User: The target is a Planctomycetota protein containing a TRASH transcription regulator C-terminal archaeal domain.

Target sequence, possibly one domain of the protein: MPPQAVAQQQTMTHQPAVASSGGVINHKLCPVMGEPLGSMGDPVPVTVGGETLFVCCRGCVKKVKADPAKYFAIARNE

Starting minibinder: SPIPVEDRVDGYMEALEELLERLKRRAGERRAREMIPEIERLLEYAKTTPPSEEVAEKLKRMTYEALEVLA

Computed backbone of the complex, before any changes:
């Protein structure tokens, strides 16, 4: 049985694996349709190349993936 | 910068295409079944009509109605 959970904490406590620190863009409007995020259900995250934006519904995910540069620029410049 | 209306219309149409497929999976329910032809007619109208704020608004309203039925 694993009785010494405390001793093994040092392996995962302070080693920075910041590969997931890529940009989650802070924006309020869906870059595809211009609708406020949350107005059409829970916002849907879309990640491309380590960056993440949100769309207002699942139907927009395909649009973003077909032309990420366009929609990521719109989200950033909001 | 504001999203041009033609891009918003394209986005709404894509959203409605996805919602239409979800409604078809629930066509045993009267509300979902009756909405399917309404969405199909609206998508055809949007394909054959120049983009405009009026077209975008019609698509938006149908999108919200479909979401309500699927909720």
């Amino acid at each position: 049985m694993p009785p010494q959970a405390v001793a093994q904490q040092q392996t995962m406590t302070h080693q920075p694996a910041v590969a997931s620190s890529g940009g989650v863009i802070n924006h309020k409007l869906c870059p595809v349709m211009g609708e406020p995020l949350g107005s059409m259900g829970d916002p849907v995250p879309v990640t491309v190349g380590g960056e993440t934006l949100f769309v207002c519904c699942r139907g927009c995910v395909k649009k973003v993936k077909a032309d990420p540069a366009k929609y990521f620029a719109i989200a950033r410049n909001e | 910068s504001p999203i041009p209306v033609e891009d918003r219309v394209d986005g709404y149409m894509e959203a409605l295409e996805e919602l239409l497929e979800r409604l078809k999976r629930r066509a045993g329910e009267r509300r979902a079944r009756e909405m399917i032809p309404e969405i199909e007619r609206l998508l055809e109208y949007a394909k054959t009509t120049p983009p405009s704020e009026e077209v975008a608004e019609k698509l938006k309203r149908m999108t919200y109605e479909a979401l309500e039925v699927l909720a």

Where is the site?

Model: It spans target loop residues, including M33, E35 and M40, and helical residues such as G59 and K63. The binder meets it mainly with helix 1 (including positions 7 to 18) and helix 3 (including 60 to 67). All structures and binding effects here are computed predictions, not measurements.

User: What does Y64Q do?

Model: Y64Q is computed to be favorable and enters the parent sequence. The tyrosine hydrogen-bonds to target E35 and S39 and rests against M40; glutamine keeps only the M40 contact. The contacts alone don't explain the gain.

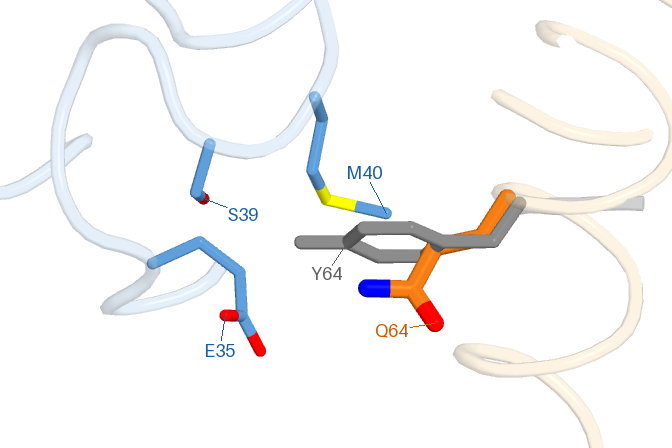
Y64Q, with the old side chain gray, the new one orange, and target E35, S39 and M40 blue. The close-ups each come from a single predicted structure, whose polar contacts are dashed; the text counts only contacts that most of the models share.

User: And A15H/L67V?

Model: Predicted affinity falls sharply, so the parent stays. Beforehand, binder A15 touches target M33 and binder L67 touches target M40. The candidate cannot be placed reliably on the target, so neither change can be singled out.

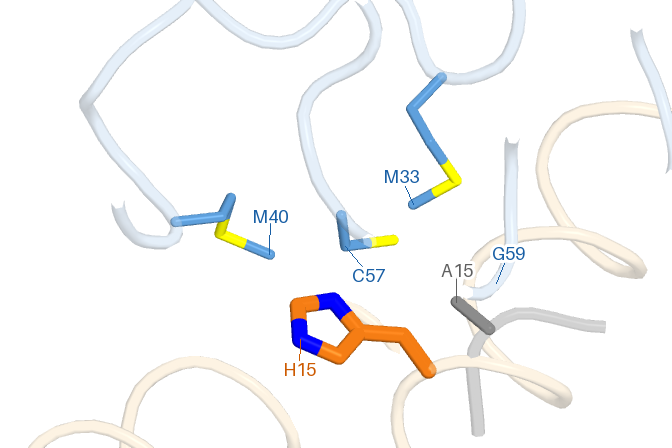
A15H with target M33, M40, C57 and G59.

User: What about G11I/K60R?

Model: This candidate is far more likely to bind, by the model, and becomes the parent. Glycine only grazes target V32 and M33, whereas isoleucine nestles against M33, G59 and C60, plausibly filling a hydrophobic gap. Arginine keeps lysine's salt bridge to target E35. The binder also shifts, its D7 trading target K70 for K63. Isoleucine looks the likelier cause, but this pair doesn't isolate it.

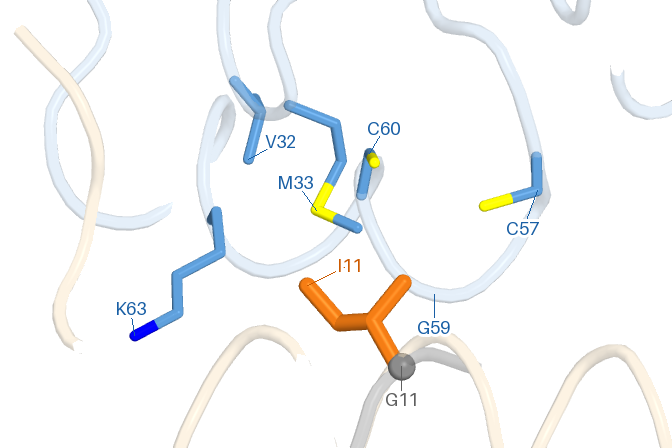
G11I near target M33, G59 and C60, with the old binder overlaid on the new pose.

User: How does A15H fare on this parent?

Model: Predicted affinity rises, and A15H is kept. Alanine has no lasting contact in this pose, while histidine hydrogen-bonds to the backbone of target M40 and lies against M40 and C57. Its ring offers both a polar group and a flat surface. The earlier candidate with H15 has a different parent and also carries L67V, so context appears to matter.

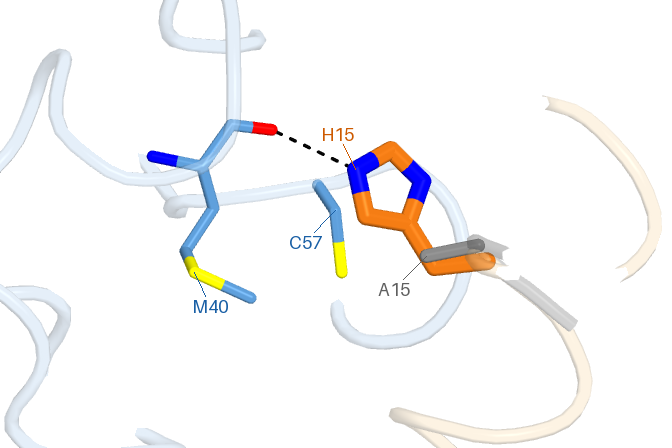
A15H beside target M40 and C57.

User: What comes of I3V/Y12W?

Model: The pair is computed to be neutral and is not kept. In the binder's opening loop, valine retains target Y71 but loses V32. Tryptophan covers target M33, E35 and M40 without tyrosine's hydrogen bond to E35. Other contacts around target M40 rearrange, and the gains and losses may cancel.

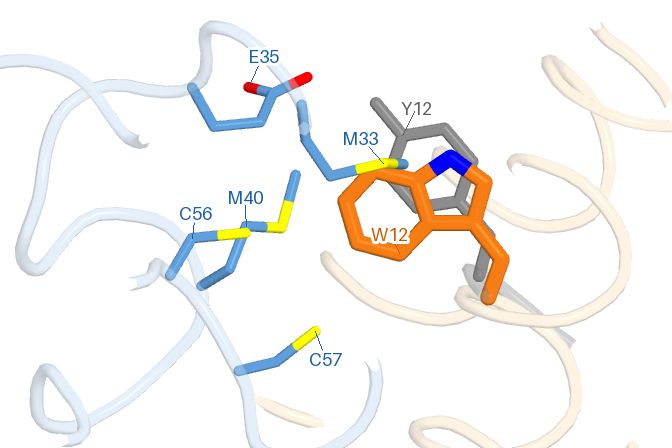
Y12W with target M33, E35 and M40.

User: And E14D/L67V?

Model: Predicted affinity holds about level, leaving the parent unchanged. Binder E14 only brushes target G59, so the shorter aspartate has little to lose. Valine reaches target M40 and G41 as leucine does, suggesting that a smaller hydrophobic group suffices.

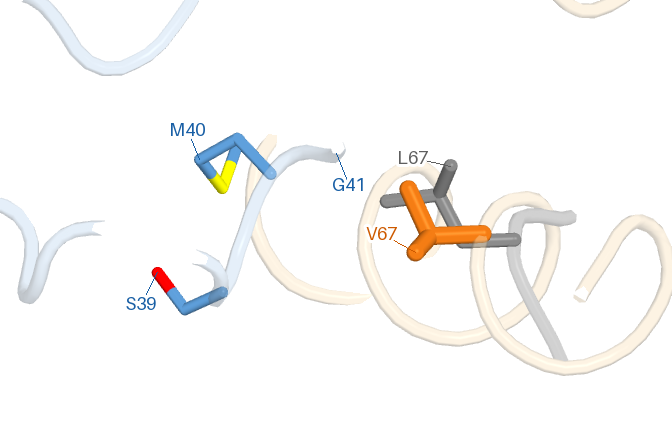
L67V with target S39, M40 and G41.

User: What happens with I11R?

Model: I11R is computed to be strongly unfavorable and is dropped. Arginine still meets target M33 and G59, even hydrogen-bonding to the G59 backbone, but loses C60 and brings positive charge near target K63. Repulsion and a poorer nonpolar fit probably outweigh the new bond.

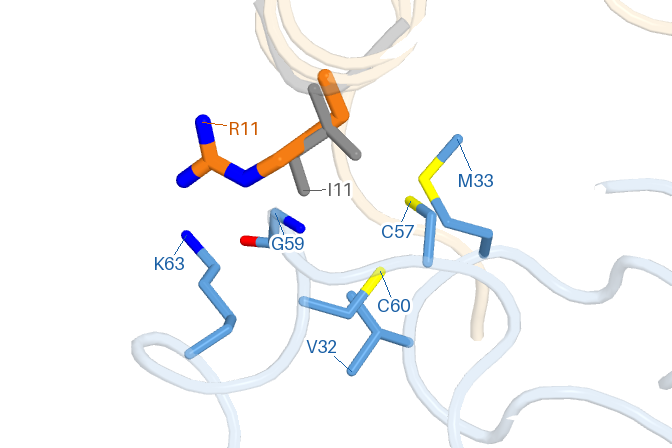
I11R among target M33, G59, C60 and K63.

User: And I11G?

Model: Predicted affinity falls steeply, so isoleucine stays. Glycine loses target C60 and scarcely reaches M33 and G59, while binder H15 loses its hydrogen bond to target M40. Because binder R60 remains, this reversal isolates the value of I11, which may also help position its neighbors.

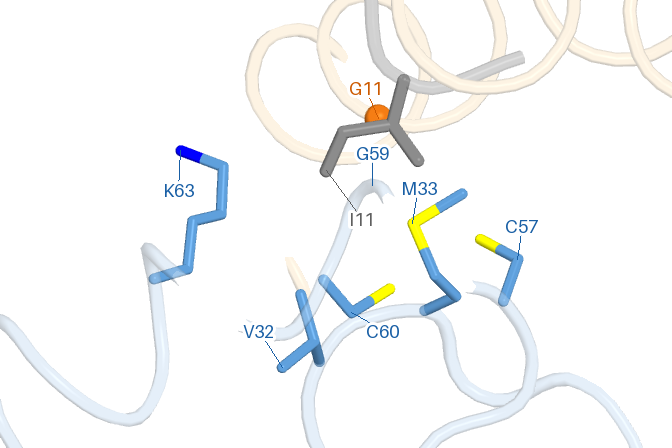
I11G facing target M33, G59 and C60.

User: What does Q64H/L67V do?

Model: It makes the design more likely to bind, by the model, and both changes join the parent. Glutamine by now only skims target S39 and M40; histidine hydrogen-bonds to E35 and leans on S39. Valine keeps target M40 and G41 and adds S39. Since L67V is neutral alongside E14D, histidine may contribute more, though it is not tested alone.

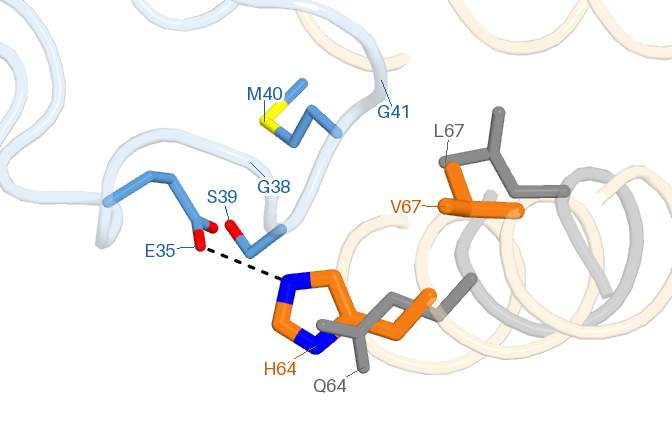
Q64H/L67V along target E35, S39, M40 and G41.

User: How about Y12I?

Model: Predicted affinity is essentially unchanged, and tyrosine stays. Isoleucine gives up target E35, hydrogen bond included, but still touches M33 and M40. As with tryptophan, covering these two nonpolar methionines seems to matter more than that bond.

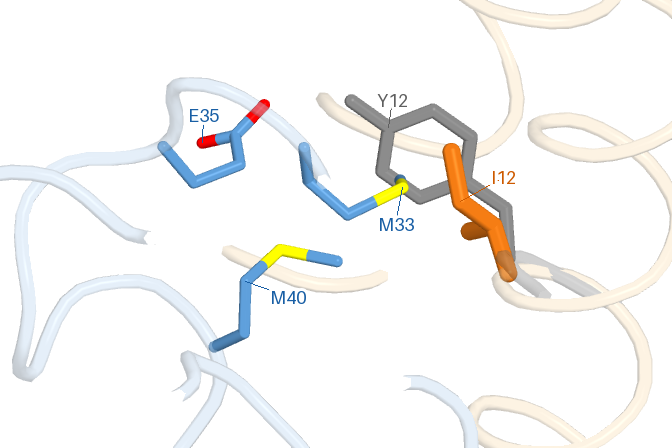
Y12I beside target M33, E35 and M40.

User: And I11V?

Model: The candidate is about as likely to bind, by the model, and is not adopted. Valine holds target M33 but loses G59 and C60, and binder D7 loses its salt bridge to target K63. A branched hydrophobic group against M33 may therefore supply most of what this position needs.

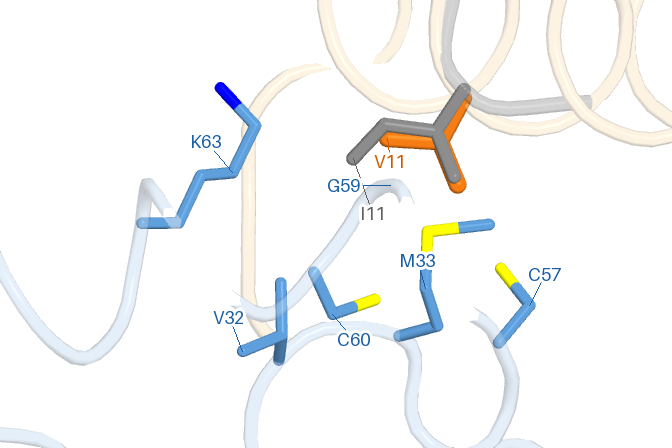
I11V near target M33, G59 and C60.

User: What about I11G/H64Y?

Model: The pair is computed to be highly unfavorable, and the parent stands. Tyrosine keeps histidine's hydrogen bond to target E35, adds one to S39 and touches M40. Glycine, however, gives up isoleucine's packing for faint contact with target M33 and K63. The binder shifts, and its E18 loses a salt bridge to target R58. Extra helix 3 contacts apparently cannot compensate.

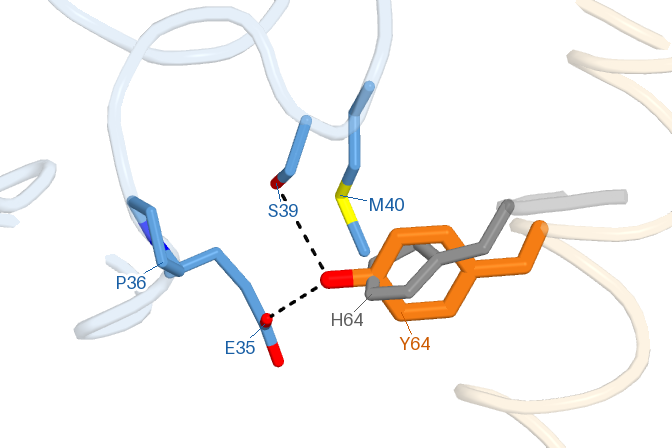
H64Y with target E35, S39 and M40.

User: And I11G/E17V?

Model: Predicted affinity falls a long way, so neither change is kept. Binder position 17 has no consistent target contact as glutamate or valine. Glycine retains only a trace of contact with target M33, and the binder shifts again. The loss probably comes from I11G, matching its effect alone.

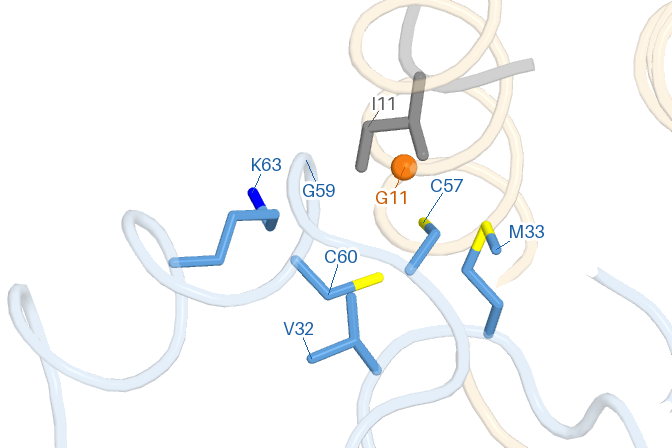
I11G with target M33, G59, C60 and K63.

User: How does E18Q/V67G fare?

Model: It is much less likely to bind, by the model, and is discarded. Uncharged glutamine cannot keep the salt bridge to target R58, and glycine abandons valine's contacts with target S39, M40 and G41. Binder T63 and H64 also lose contacts with that loop. Either change, or both, could be responsible.

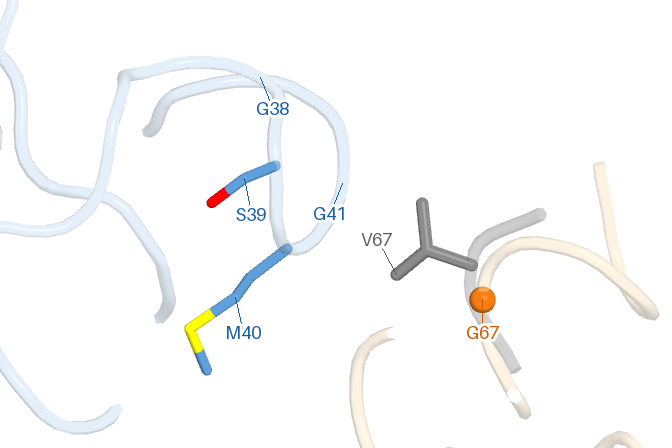
V67G beside target S39, M40 and G41.

User: What does R8H do?

Model: R8H is computed to make little difference, so arginine stays. Both side chains lie against target M33, which suggests that positive charge is unnecessary here. Binder P2 picks up contacts with target K70 and I74, without evident benefit.

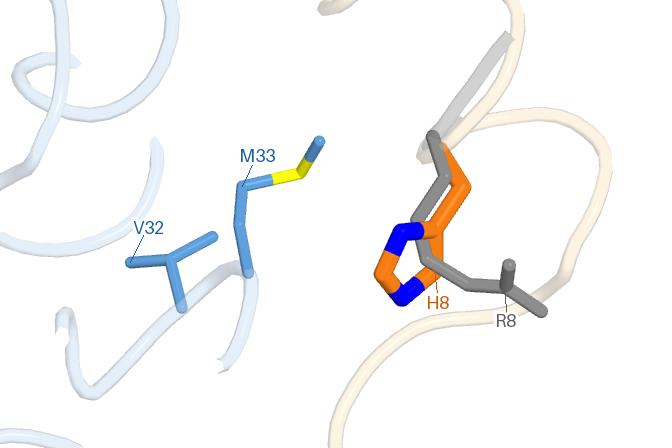
R8H next to target V32 and M33.

User: And R8T/I11P?

Model: Predicted affinity falls, and the parent is retained. Threonine preserves the contact with target M33. Proline touches target M33, G59 and K63 but loses C60, and binder D7 loses its salt bridge to K63. Proline lacks a backbone amide hydrogen and may distort helix 1, though its effect is not separated from threonine's.

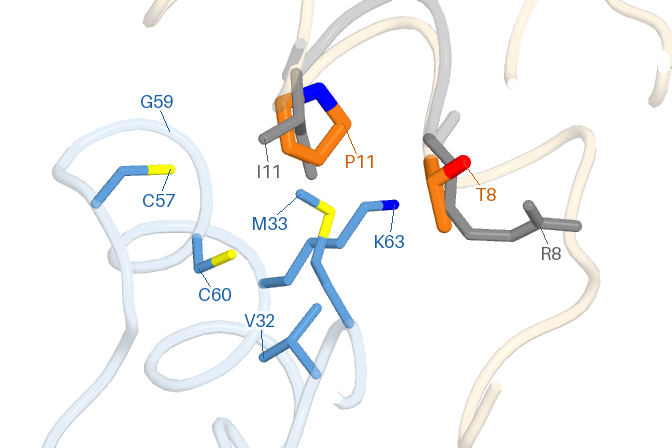
R8T/I11P with target M33, G59, C60 and K63.

User: What about H15K/V67L?

Model: This pair is computed to be unfavorable and is set aside. Lysine keeps the hydrogen bond to the target M40 backbone but loses C57, while leucine touches M40 without S39 or G41. The salt bridge from binder E18 to target R58 also disappears. Histidine's ring and the compact valine may fit better, but their shares are unresolved.

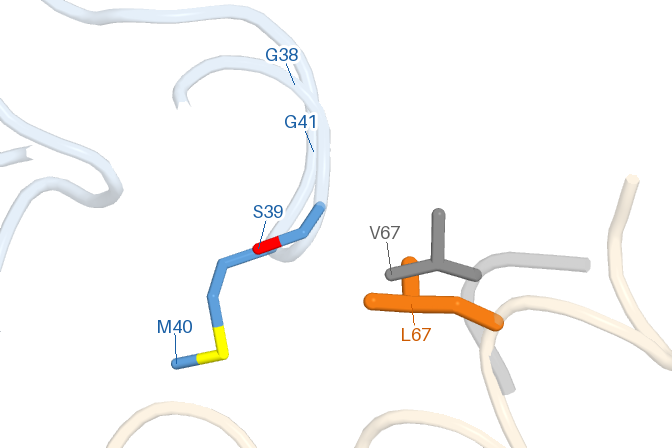
V67L against target S39, M40 and G41.

User: And D7Y/E14L?

Model: Predicted affinity stays about the same, and the parent is unchanged. Tyrosine rests on target K63 without aspartate's salt bridge, so that charge pair seems replaceable. Leucine, like the glutamate it replaces, hardly reaches target G59.

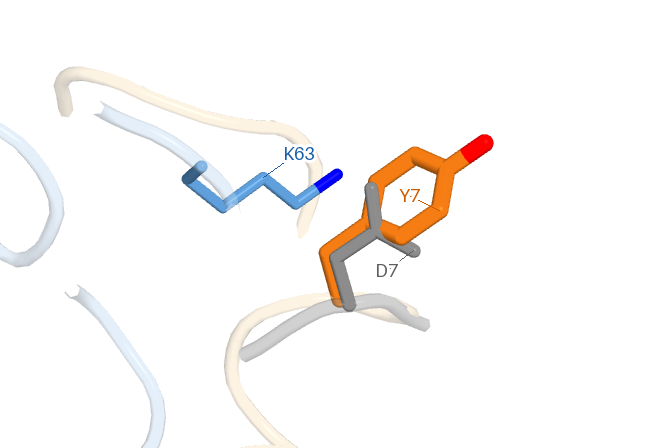
D7Y beside target K63.

User: Which design is best overall?

Model: The current parent, carrying G11I/A15H/K60R/Y64H/L67V. Its interface is confidently modelled, and its predicted affinity is far above that of the starting design.

Final sequence: SPIPVEDRVDIYMEHLEELLERLKRRAGERRAREMIPEIERLLEYAKTTPPSEEVAEKLRRMTHEAVEVLA

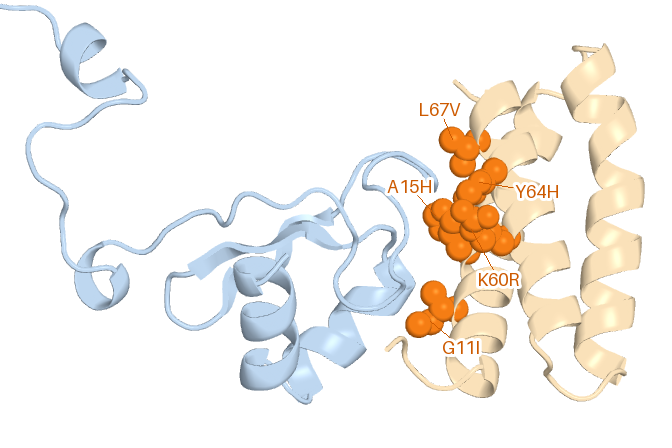
The final complex, with the target pale blue, the binder pale orange, and side chains that differ from the start as orange spheres.

User: What does this target want from a binder?

Model: The predictions most clearly favor a branched hydrophobic residue at binder position 11, isoleucine or valine, against target M33. With isoleucine there, they favor histidine at 15, reaching target C57 and the M40 backbone. Binder position 12 accepts several bulky side chains that cover target M33 and M40.

On helix 3, they favor histidine at 64, hydrogen-bonded to target E35, together with valine at 67 against target S39, M40 and G41. Salt bridges from binder R60 to target E35 and from binder E18 to target R58 accompany this packing, though neither is tested alone. Binder positions 3, 7, 8 and 14 appear more tolerant.

The predictions argue against glycine or arginine at binder position 11, probably proline there too, and against removing the side chain at 67 together with the charge at 18. Added hydrogen bonds do not appear to make up for losing the hydrophobic fit at position 11.